Designing a minibinder for a DprA winged helix protein

The surface this binder covers combines exposed strand edges, a largely hydrophobic helix face and a neighbouring helix bearing positive charges. It belongs to the DprA winged helix domain-containing protein of Breoghania sp. L-A4. All structures and binding effects described here are inferred by computation, not observed in experiments.

Target sequence: MRPRILTDQRAPRRALERNATSVLAGLADLYAAHPGGITAAVLIAAHGLHLRSASIVLIELVVSRQVAFHATPQGYVTAVWPLDALPPMGADERTLLRLVATEVRAGPVSIDRLATVSAVSRSVTAVLASRLAVKGVLSLVETRSGRTVQITERYRDAR

Starting binder, 65 residues: EYYGRIDKDGNRYYLIYTIDDKIYEADFDVIIEGNKVYIKFEIDGKTYKLYFPVDENEKKIKDFD

Predicted structure:
């Protein structure tokens, strides 16, 4: 099913499309400046948008497949980032990702191996790997000898 | 924590929405209604809404818990 045409829109459609185009052109630089993700407030400050216009830009970027997003359990989108960029992640998650990238060059990597090499508990390593899997960065595969980790195809060339 | 994106399969656009380690796929609608901008979708007959925030003061969103 295709996305529906927006209804009950109050802002001029042409101005809105121009705003989204302008934001998209600078999106990578904006994300570099805001590594936790791009919020409506960041768009307001960076592009001089009214509040509603910023929210419309965000949803346009999402539905045009330019960004991924994070949301609260209550259903509020809090931040976006370029679809082809790594999602926002904490220092521990970045450290694990770098380790996985190094270790998978030699073949499949188990959670037990990662925990041993990093000197981090197996349970903490598993939690961090699961968080990266939720973000679509890692895939976790159960094998007969345990759970193994791979970087997803989407991000295999990300550094 | 919840993460999502829109993806495409041929001419079909759909929402991918990940809750913890479970992935959901759903058809969706885009709604602009007064001051609310949201994506609406259904999983197993239950309706969900993803609201795009109106300002940086996401603290207001936390207060409705």
């Amino acid at each position: 099913m295709r996305p529906r045409i927006l209804t009950d829109q109050r802002a001029p459609r042409r101005a809105l499309e121009r705003n989204a185009t302008s934001v998209l052109a600078g999106l990578a630089d904006l994300y570099a400046a805001h590594p936790g993700g791009i919020t409506a407030a960041v768009l307001i400050a960076a592009h001089g948008l009214h509040l509603r216009s910023a929210s419309i830009v965000l949803i346009e970027l999402v539905v045009s497949r330019q960004v991924a997003f994070h949301a609260t359990p209550q259903g509020y989108v809090t931040a976006v980032w370029p679809l082809d960029a790594l999602p926002p992640m904490g220092a521990d998650e970045r450290t694990l990702l770098r380790l996985v990238a190094t270790e998978v060059r030699a073949g499949p990597v188990s959670i037990d191996r990662l925990a041993t090499v990093s000197a981090v508990s197996r349970s903490v390593t598993a939690v961090l790997a699961s968080r990266l899997a939720v973000k679509g960065v890692l895939s976790l595969v159960e094998t007969r000898s345990g759970r193994t980790v791979q970087i997803t195809e989407r991000y295999r060339d990300a550094r | 924590e919840y993460y999502g994106r829109i993806d495409k399969d041929g001419n079909r656009y759909y929402l991918i929405y990940t809750i913890d380690d479970k992935i959901y796929e759903a058809d969706f609608d885009v709604i602009i209604e007064g001051n609310k901008v949201y994506i609406k979708f259904e999983i197993d007959g239950k309706t969900y809404k993803l609201y795009f925030p109106v300002d940086e003061n996401e603290k207001k969103i936390k207060d409705f818990d």

At the start, binder strands 1 and 6 form backbone hydrogen bonds with the target between F69 and V77, while binder F52 rests against the target helix carrying L58, I59 and V62. Each mutant is made from the best design so far, the incumbent, and compared with it.

What happens with I6P, F28M and K49R? The mutant comes out far behind in the prediction. In strand 1, P6 keeps target R65 but exchanges V62 for L83. Loop residue 28 moves from target P3 to F69, and position 49 loses a faint contact with target G75. Proline lacks a backbone amide hydrogen and may distort the strand, though any of these substitutions could cause the accompanying shift in pose.

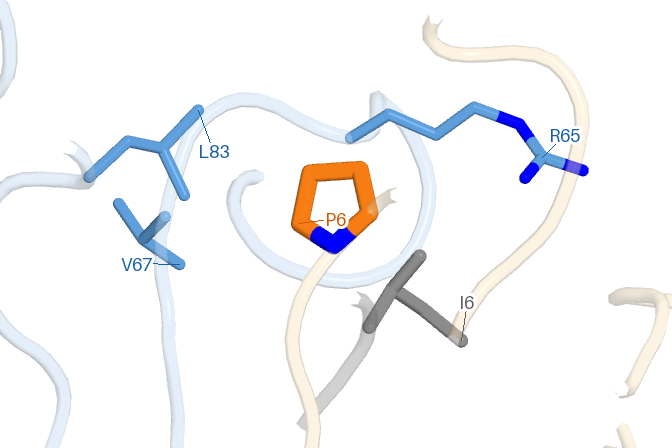
I6P near target R65, V67 and L83, with the old binder overlaid on the new pose (old side chain gray, new orange, target residues blue). These views use one predicted model apiece and draw its polar contacts as dashes; the discussion ignores those that don't recur across predictions.

How do R12L, F52W and P53L fare? They are predicted to be severely damaging, and no reliable binding arrangement emerges. In the incumbent, F52 on strand 6 nestles among target S55, L58, I59, V62 and V77, and the P53 backbone hydrogen-bonds to S55. Binder R12 has no lasting contact. Tryptophan may overfill the site, or losing proline may loosen the loop.

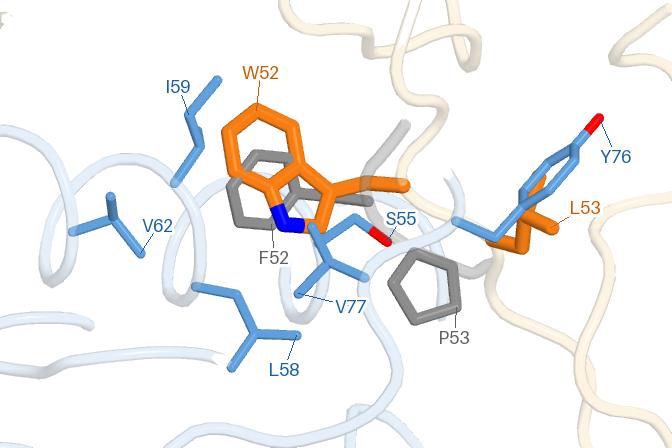
F52W and P53L, overlaid on the earlier pose, with target S55, L58, I59, V62, Y76 and V77.

What about K22R with L50N? This pair comes out ahead in the prediction and is carried forward. In strand 3, R22 begins to graze target S130 and R147. In strand 6, polar N50 touches target F69 and G75 more lightly than leucine. The pose shifts, binder R5 leaves the like-charged target R154 and hydrogen-bonds to the V134 backbone, and binder Y3 meets target R131. The benefit may lie in this repositioning, with neither substitution separately credited.

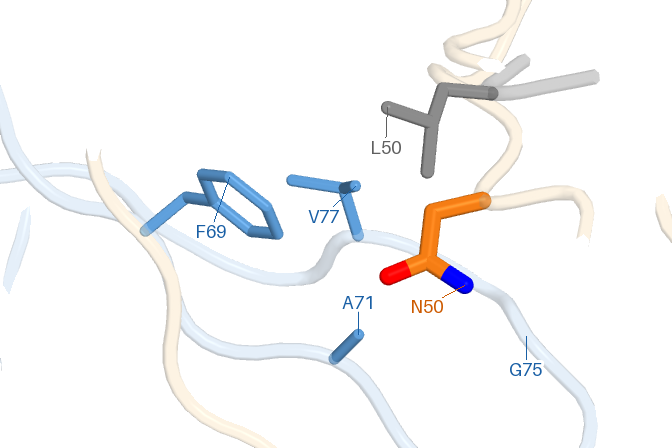
L50N beside target F69, A71, G75 and V77.

What follows from K8Q and V30A? The prediction puts this mutant far behind, with no dependable pose. Glutamine removes a strand 1 charge close to target R65, which ought to ease repulsion, while alanine shortens a strand 4 side chain lying against target I5 and I59. These contacts do not readily explain so large a drop.

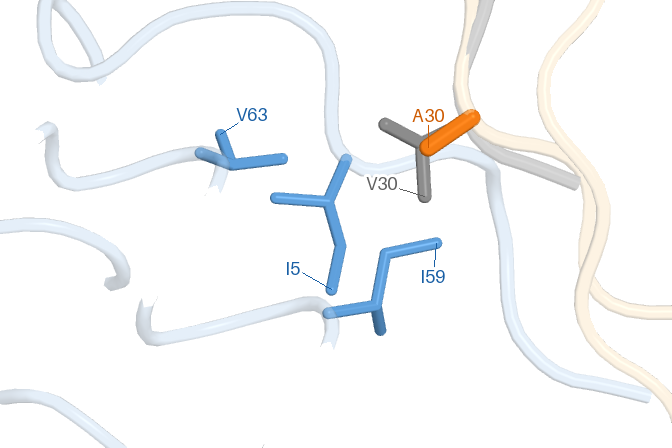
V30A, overlaid on the earlier pose, with target I5, I59 and V63.

How does the design respond to Y13D, K59L and K62A? It falls far behind in the prediction. D13 on strand 2 gains a salt bridge to target R65, but the binder sits differently. Loop residue 59 gives up its backbone hydrogen bond and packing with target Y76 for E60 and V63, and position 62 also leaves Y76. A new charge pair need not compensate for a rearranged interface.

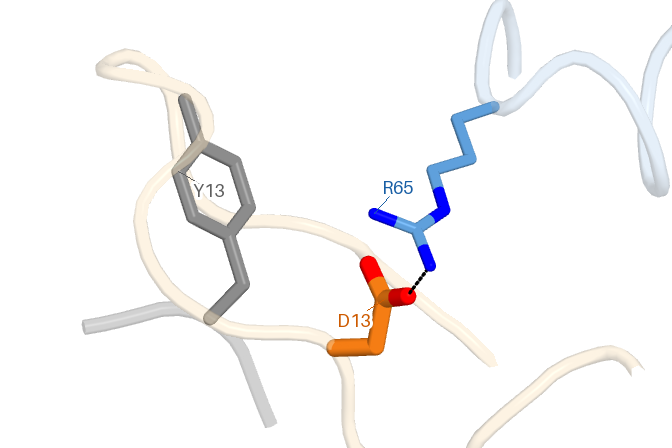
Y13D and target R65, with the old binder overlaid on the new pose.

What do I6V and V54T do? Together they are predicted to be strongly damaging. Binder I6 reaches target V62, V63 and R65, whereas the shorter valine keeps only V62. Loop residue 54 stops brushing target L51. The pose shifts, undoing the contacts of binder Y3 with target R131 and binder R5 with target V134. Isoleucine's reach may help seat strand 1.

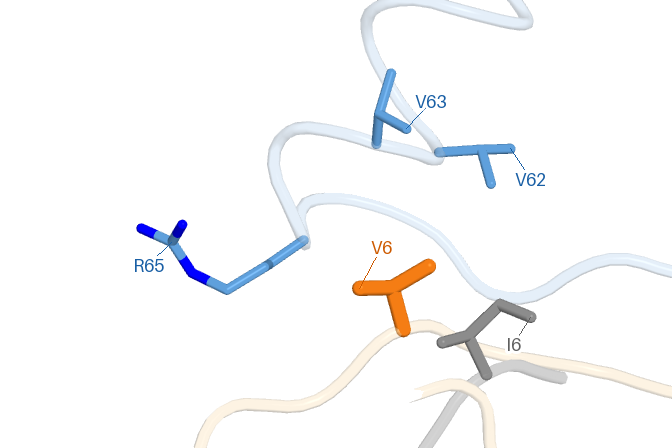
I6V with target V62, V63 and R65.

Where do D20G and K62A leave the design? It comes out far behind in the prediction and cannot be placed with confidence. Both loop residues are peripheral in the incumbent, D20 skimming target V127 and S130, and K62 skimming target Y76. Such light contacts explain little, so altered loop conformation is one possibility.

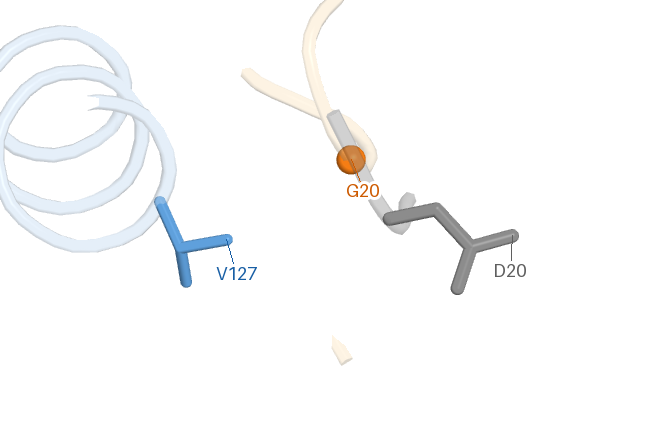
D20G near target V127.

What is the effect of T18S with F64H? The predicted damage is large. On strand 2, T18 lies against target S130 and V134, while serine, a methyl group smaller, only grazes V134. Loop position 64 has no persistent contact before or after. The binder shifts and gains packing elsewhere, but its R5 loses the hydrogen bond to target V134, which may matter more.

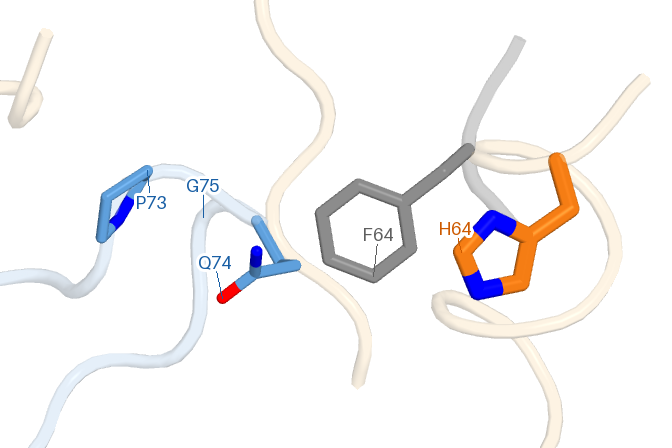
F64H with target P73, Q74 and G75.

How does a mutant carrying D7W, Y17L and D29I compare? It trails far behind in the prediction, its placement uncertain. In the incumbent, these strand positions lie by target R65 (lightly), F69 and L6, respectively. Replacing aspartates with bulky hydrophobic groups may disturb the sheet, or leucine may fit poorly against F69; the effects cannot be separated.

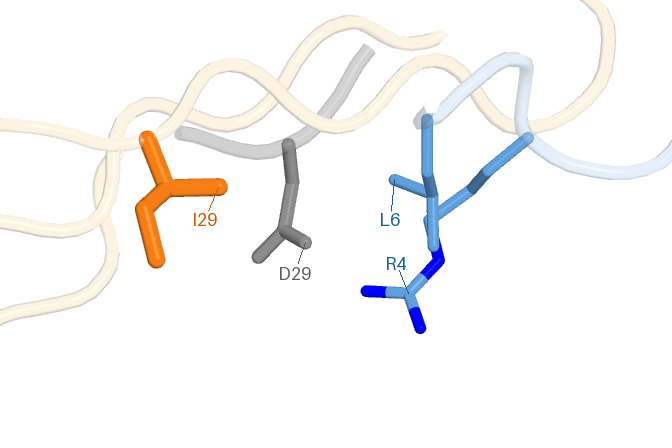
D29I, overlaid on the earlier pose, with target R4 and L6.

And G34D together with K62A? This combination is predicted to be very damaging and yields no trustworthy pose. The backbone of binder G34 hydrogen-bonds to target R52, and glycine may permit a loop shape that aspartate resists. However, every mutant containing K62A, near target Y76, has fared badly, so that substitution is also suspect.

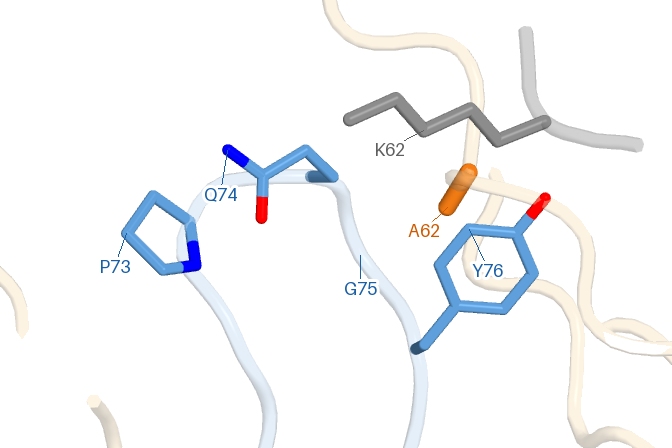
K62A, overlaid on the earlier pose, with target P73, Q74, G75 and Y76.

What comes of N11P and F52L? The mutant lands far behind in the prediction, without a well-defined complex. Binder N11 has no regular target partner, although proline could strain its loop. Leucine preserves the hydrophobicity of F52 but may underfill the space by target L58, I59 and V77. Together with the F52W mutant, this suggests that phenylalanine's size and shape suit the site.

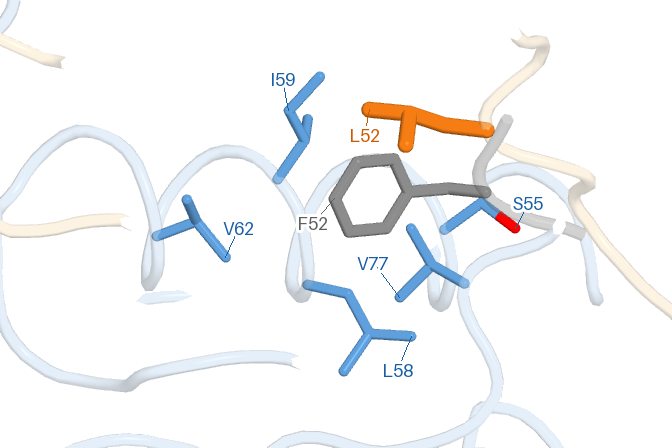
F52L, overlaid on the earlier pose, with target S55, L58, I59, V62 and V77.

How do N11D, Y17F and K59R turn out? They are predicted to be highly damaging, leaving the binding mode unresolved. Y17F removes only a hydroxyl from a strand 2 ring against target F69, K59R keeps the charge beside target Y76, and N11D alters a loop residue with no stable contact. The contacts offer no clear explanation.

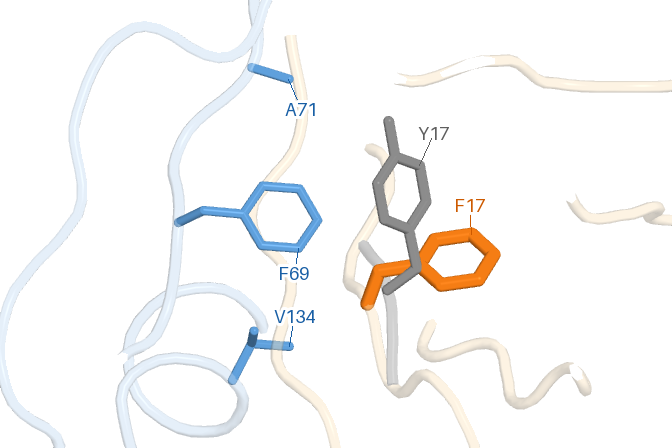
Y17F, overlaid on the earlier pose, with target F69, A71 and V134.

What if N11D comes with Y17I and V37A? This set is predicted to be advantageous, and the mutant becomes the incumbent. D11 forms a backbone-to-backbone hydrogen bond with target M1. I17 retains contact with target F69, and its branched shape generally suits strands. On strand 5, A37 surrenders most of valine's contact with target S55 and I59, while binder E1 gains a salt bridge to target R131 and packing with T72 and P73. The gains plausibly outweigh the losses, but the credit belongs to the set.

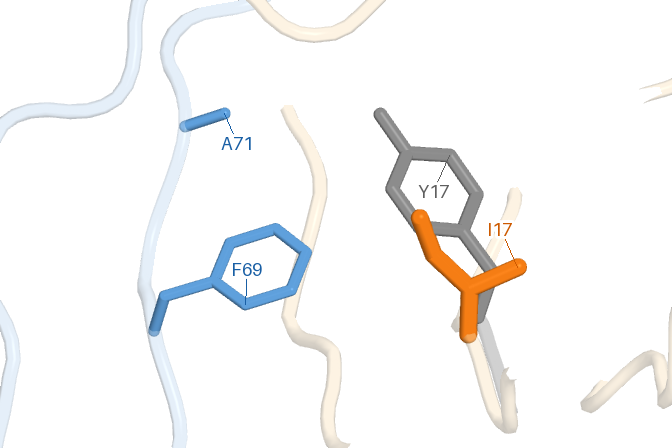
Y17I beside target F69 and A71.

What results from G4F and N50Q? The prediction places the mutant far behind and finds no convincing pose. In the incumbent, G4 on strand 1 pairs with the backbone of target F69, and binder N50 leans on that same residue. Enlarging both side chains may crowd the pairing.

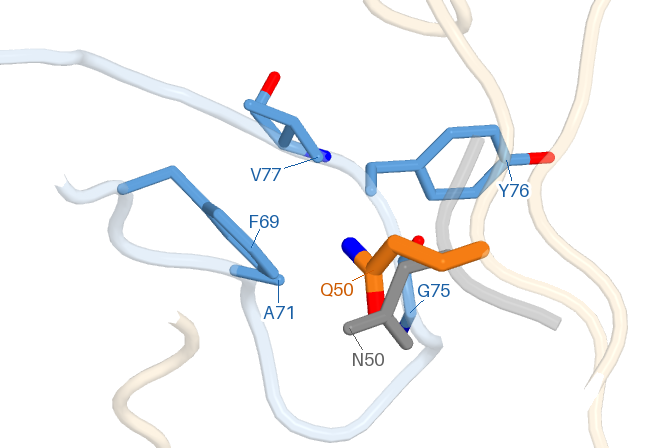
N50Q, overlaid on the earlier pose, with target F69, A71, G75, Y76 and V77.

How are T18A, V30A and D65N received? They are predicted to be tolerated, ranking about level, and the incumbent stays. A18 keeps target S130 but loses V134. A30 retains target I5 and the backbone bond to L6, and adds I59. Binder position 65 remains off the interface. In this background, then, neither T18 nor V30 appears essential, a caution against blaming them alone for earlier losses.

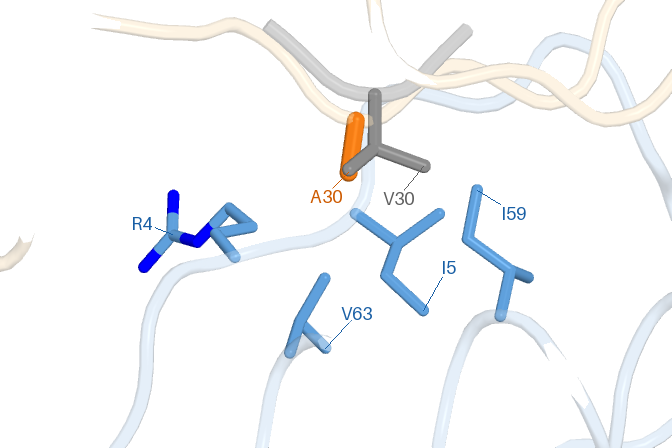
V30A with target R4, I5, I59 and V63.

What changes with E1N, R5Q and Y51L? Heavy damage is predicted, and the pose becomes unreliable. Asparagine cannot keep the salt bridge from binder E1 to target R131. Glutamine may fall short of the target V134 backbone that R5 reaches, and leucine removes the strand 6 ring lying against target Y76. Any of these could contribute.

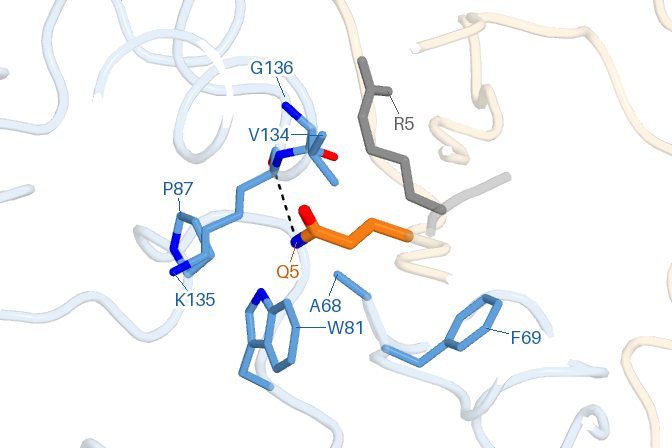
R5Q with target A68, F69, W81, P87, V134, K135 and G136.

Where do E1P, K8L and E33T rank? They come out far behind in the prediction. P1 loses glutamate's hydrogen bond to target H70 and salt bridge to R131. L8 stays against target R65 without the charge repulsion, while T33 on strand 4 leaves target D8 and just brushes R52. The pose shifts and neighbouring strand 1 contacts disappear, consistent with E1 helping to anchor this end.

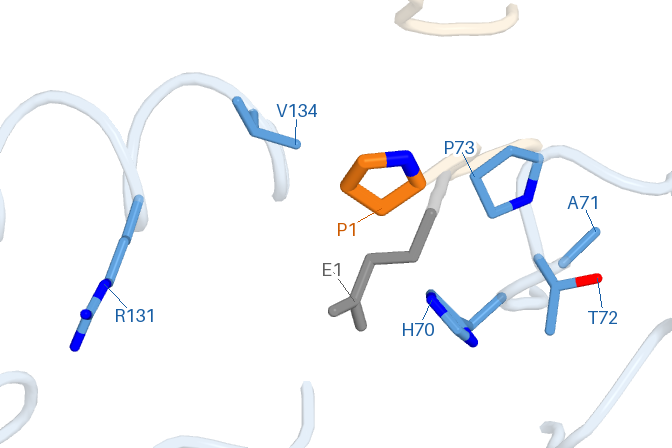
E1P with target H70, A71, T72, P73, R131 and V134.

What do I39L and D65N bring? The mutant comes out about even in the prediction, so the incumbent is retained. On strand 5, I39 only skims target V62 and F69, whereas leucine settles against I59 and F69. Binder N65 makes no lasting contact. The extra hydrophobic packing brings no evident benefit.

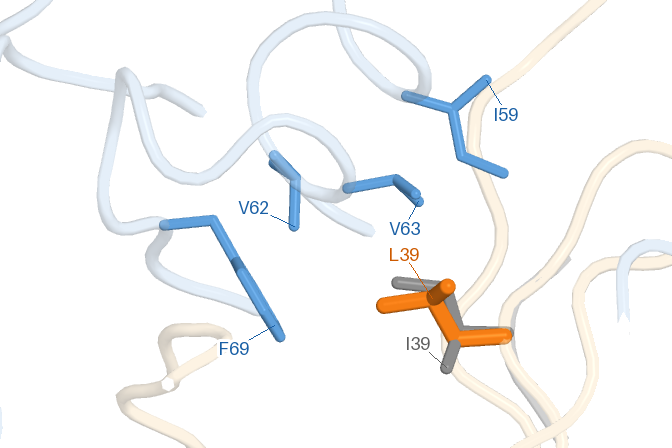
I39L with target I59, V62, V63 and F69.

The best design overall carries N11D, Y17I, K22R, V37A and L50N. It comes out far ahead of the start in the prediction, with a confidently modelled interface.

Final binder: EYYGRIDKDGDRYYLIITIDDRIYEADFDVIIEGNKAYIKFEIDGKTYKNYFPVDENEKKIKDFD

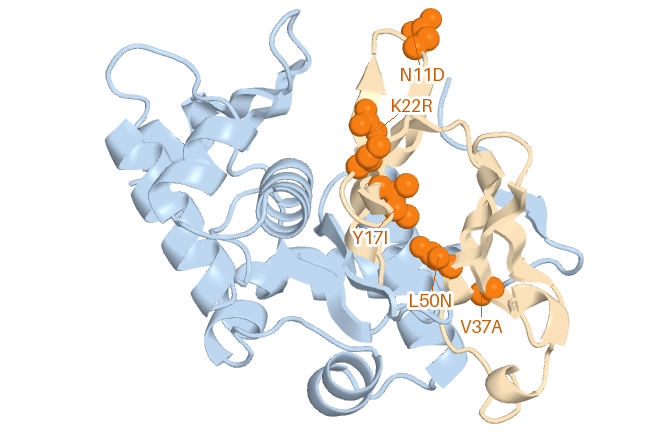
The whole final complex, with the target pale blue, the binder pale orange and side chains that differ from the start as orange spheres.

What does this target want from a binder? The predictions favor extensive backbone pairing: binder Y2 and G4 with target A71 and F69, binder Y51 with target G75 and V77, and binder V30 and I32 with target L6 and D8. They favor phenylalanine at binder position 52 against target L58, I59 and V77, isoleucine at 6 against target V62, and binder L15, I17 and N50 around target F69. Long charged side chains complete the interface, with binder E1 reaching target R131, binder R5 the target V134 backbone, and binder R22 target E142.

The predictions disfavor mutants that add bulk at binder position 4, put proline or valine at 6, resize F52, remove the charge of E1, or carry K62A. Positions 18, 30, 39 and 65 accept some changes. Because every substitution is tried alongside others, each preference remains an inference.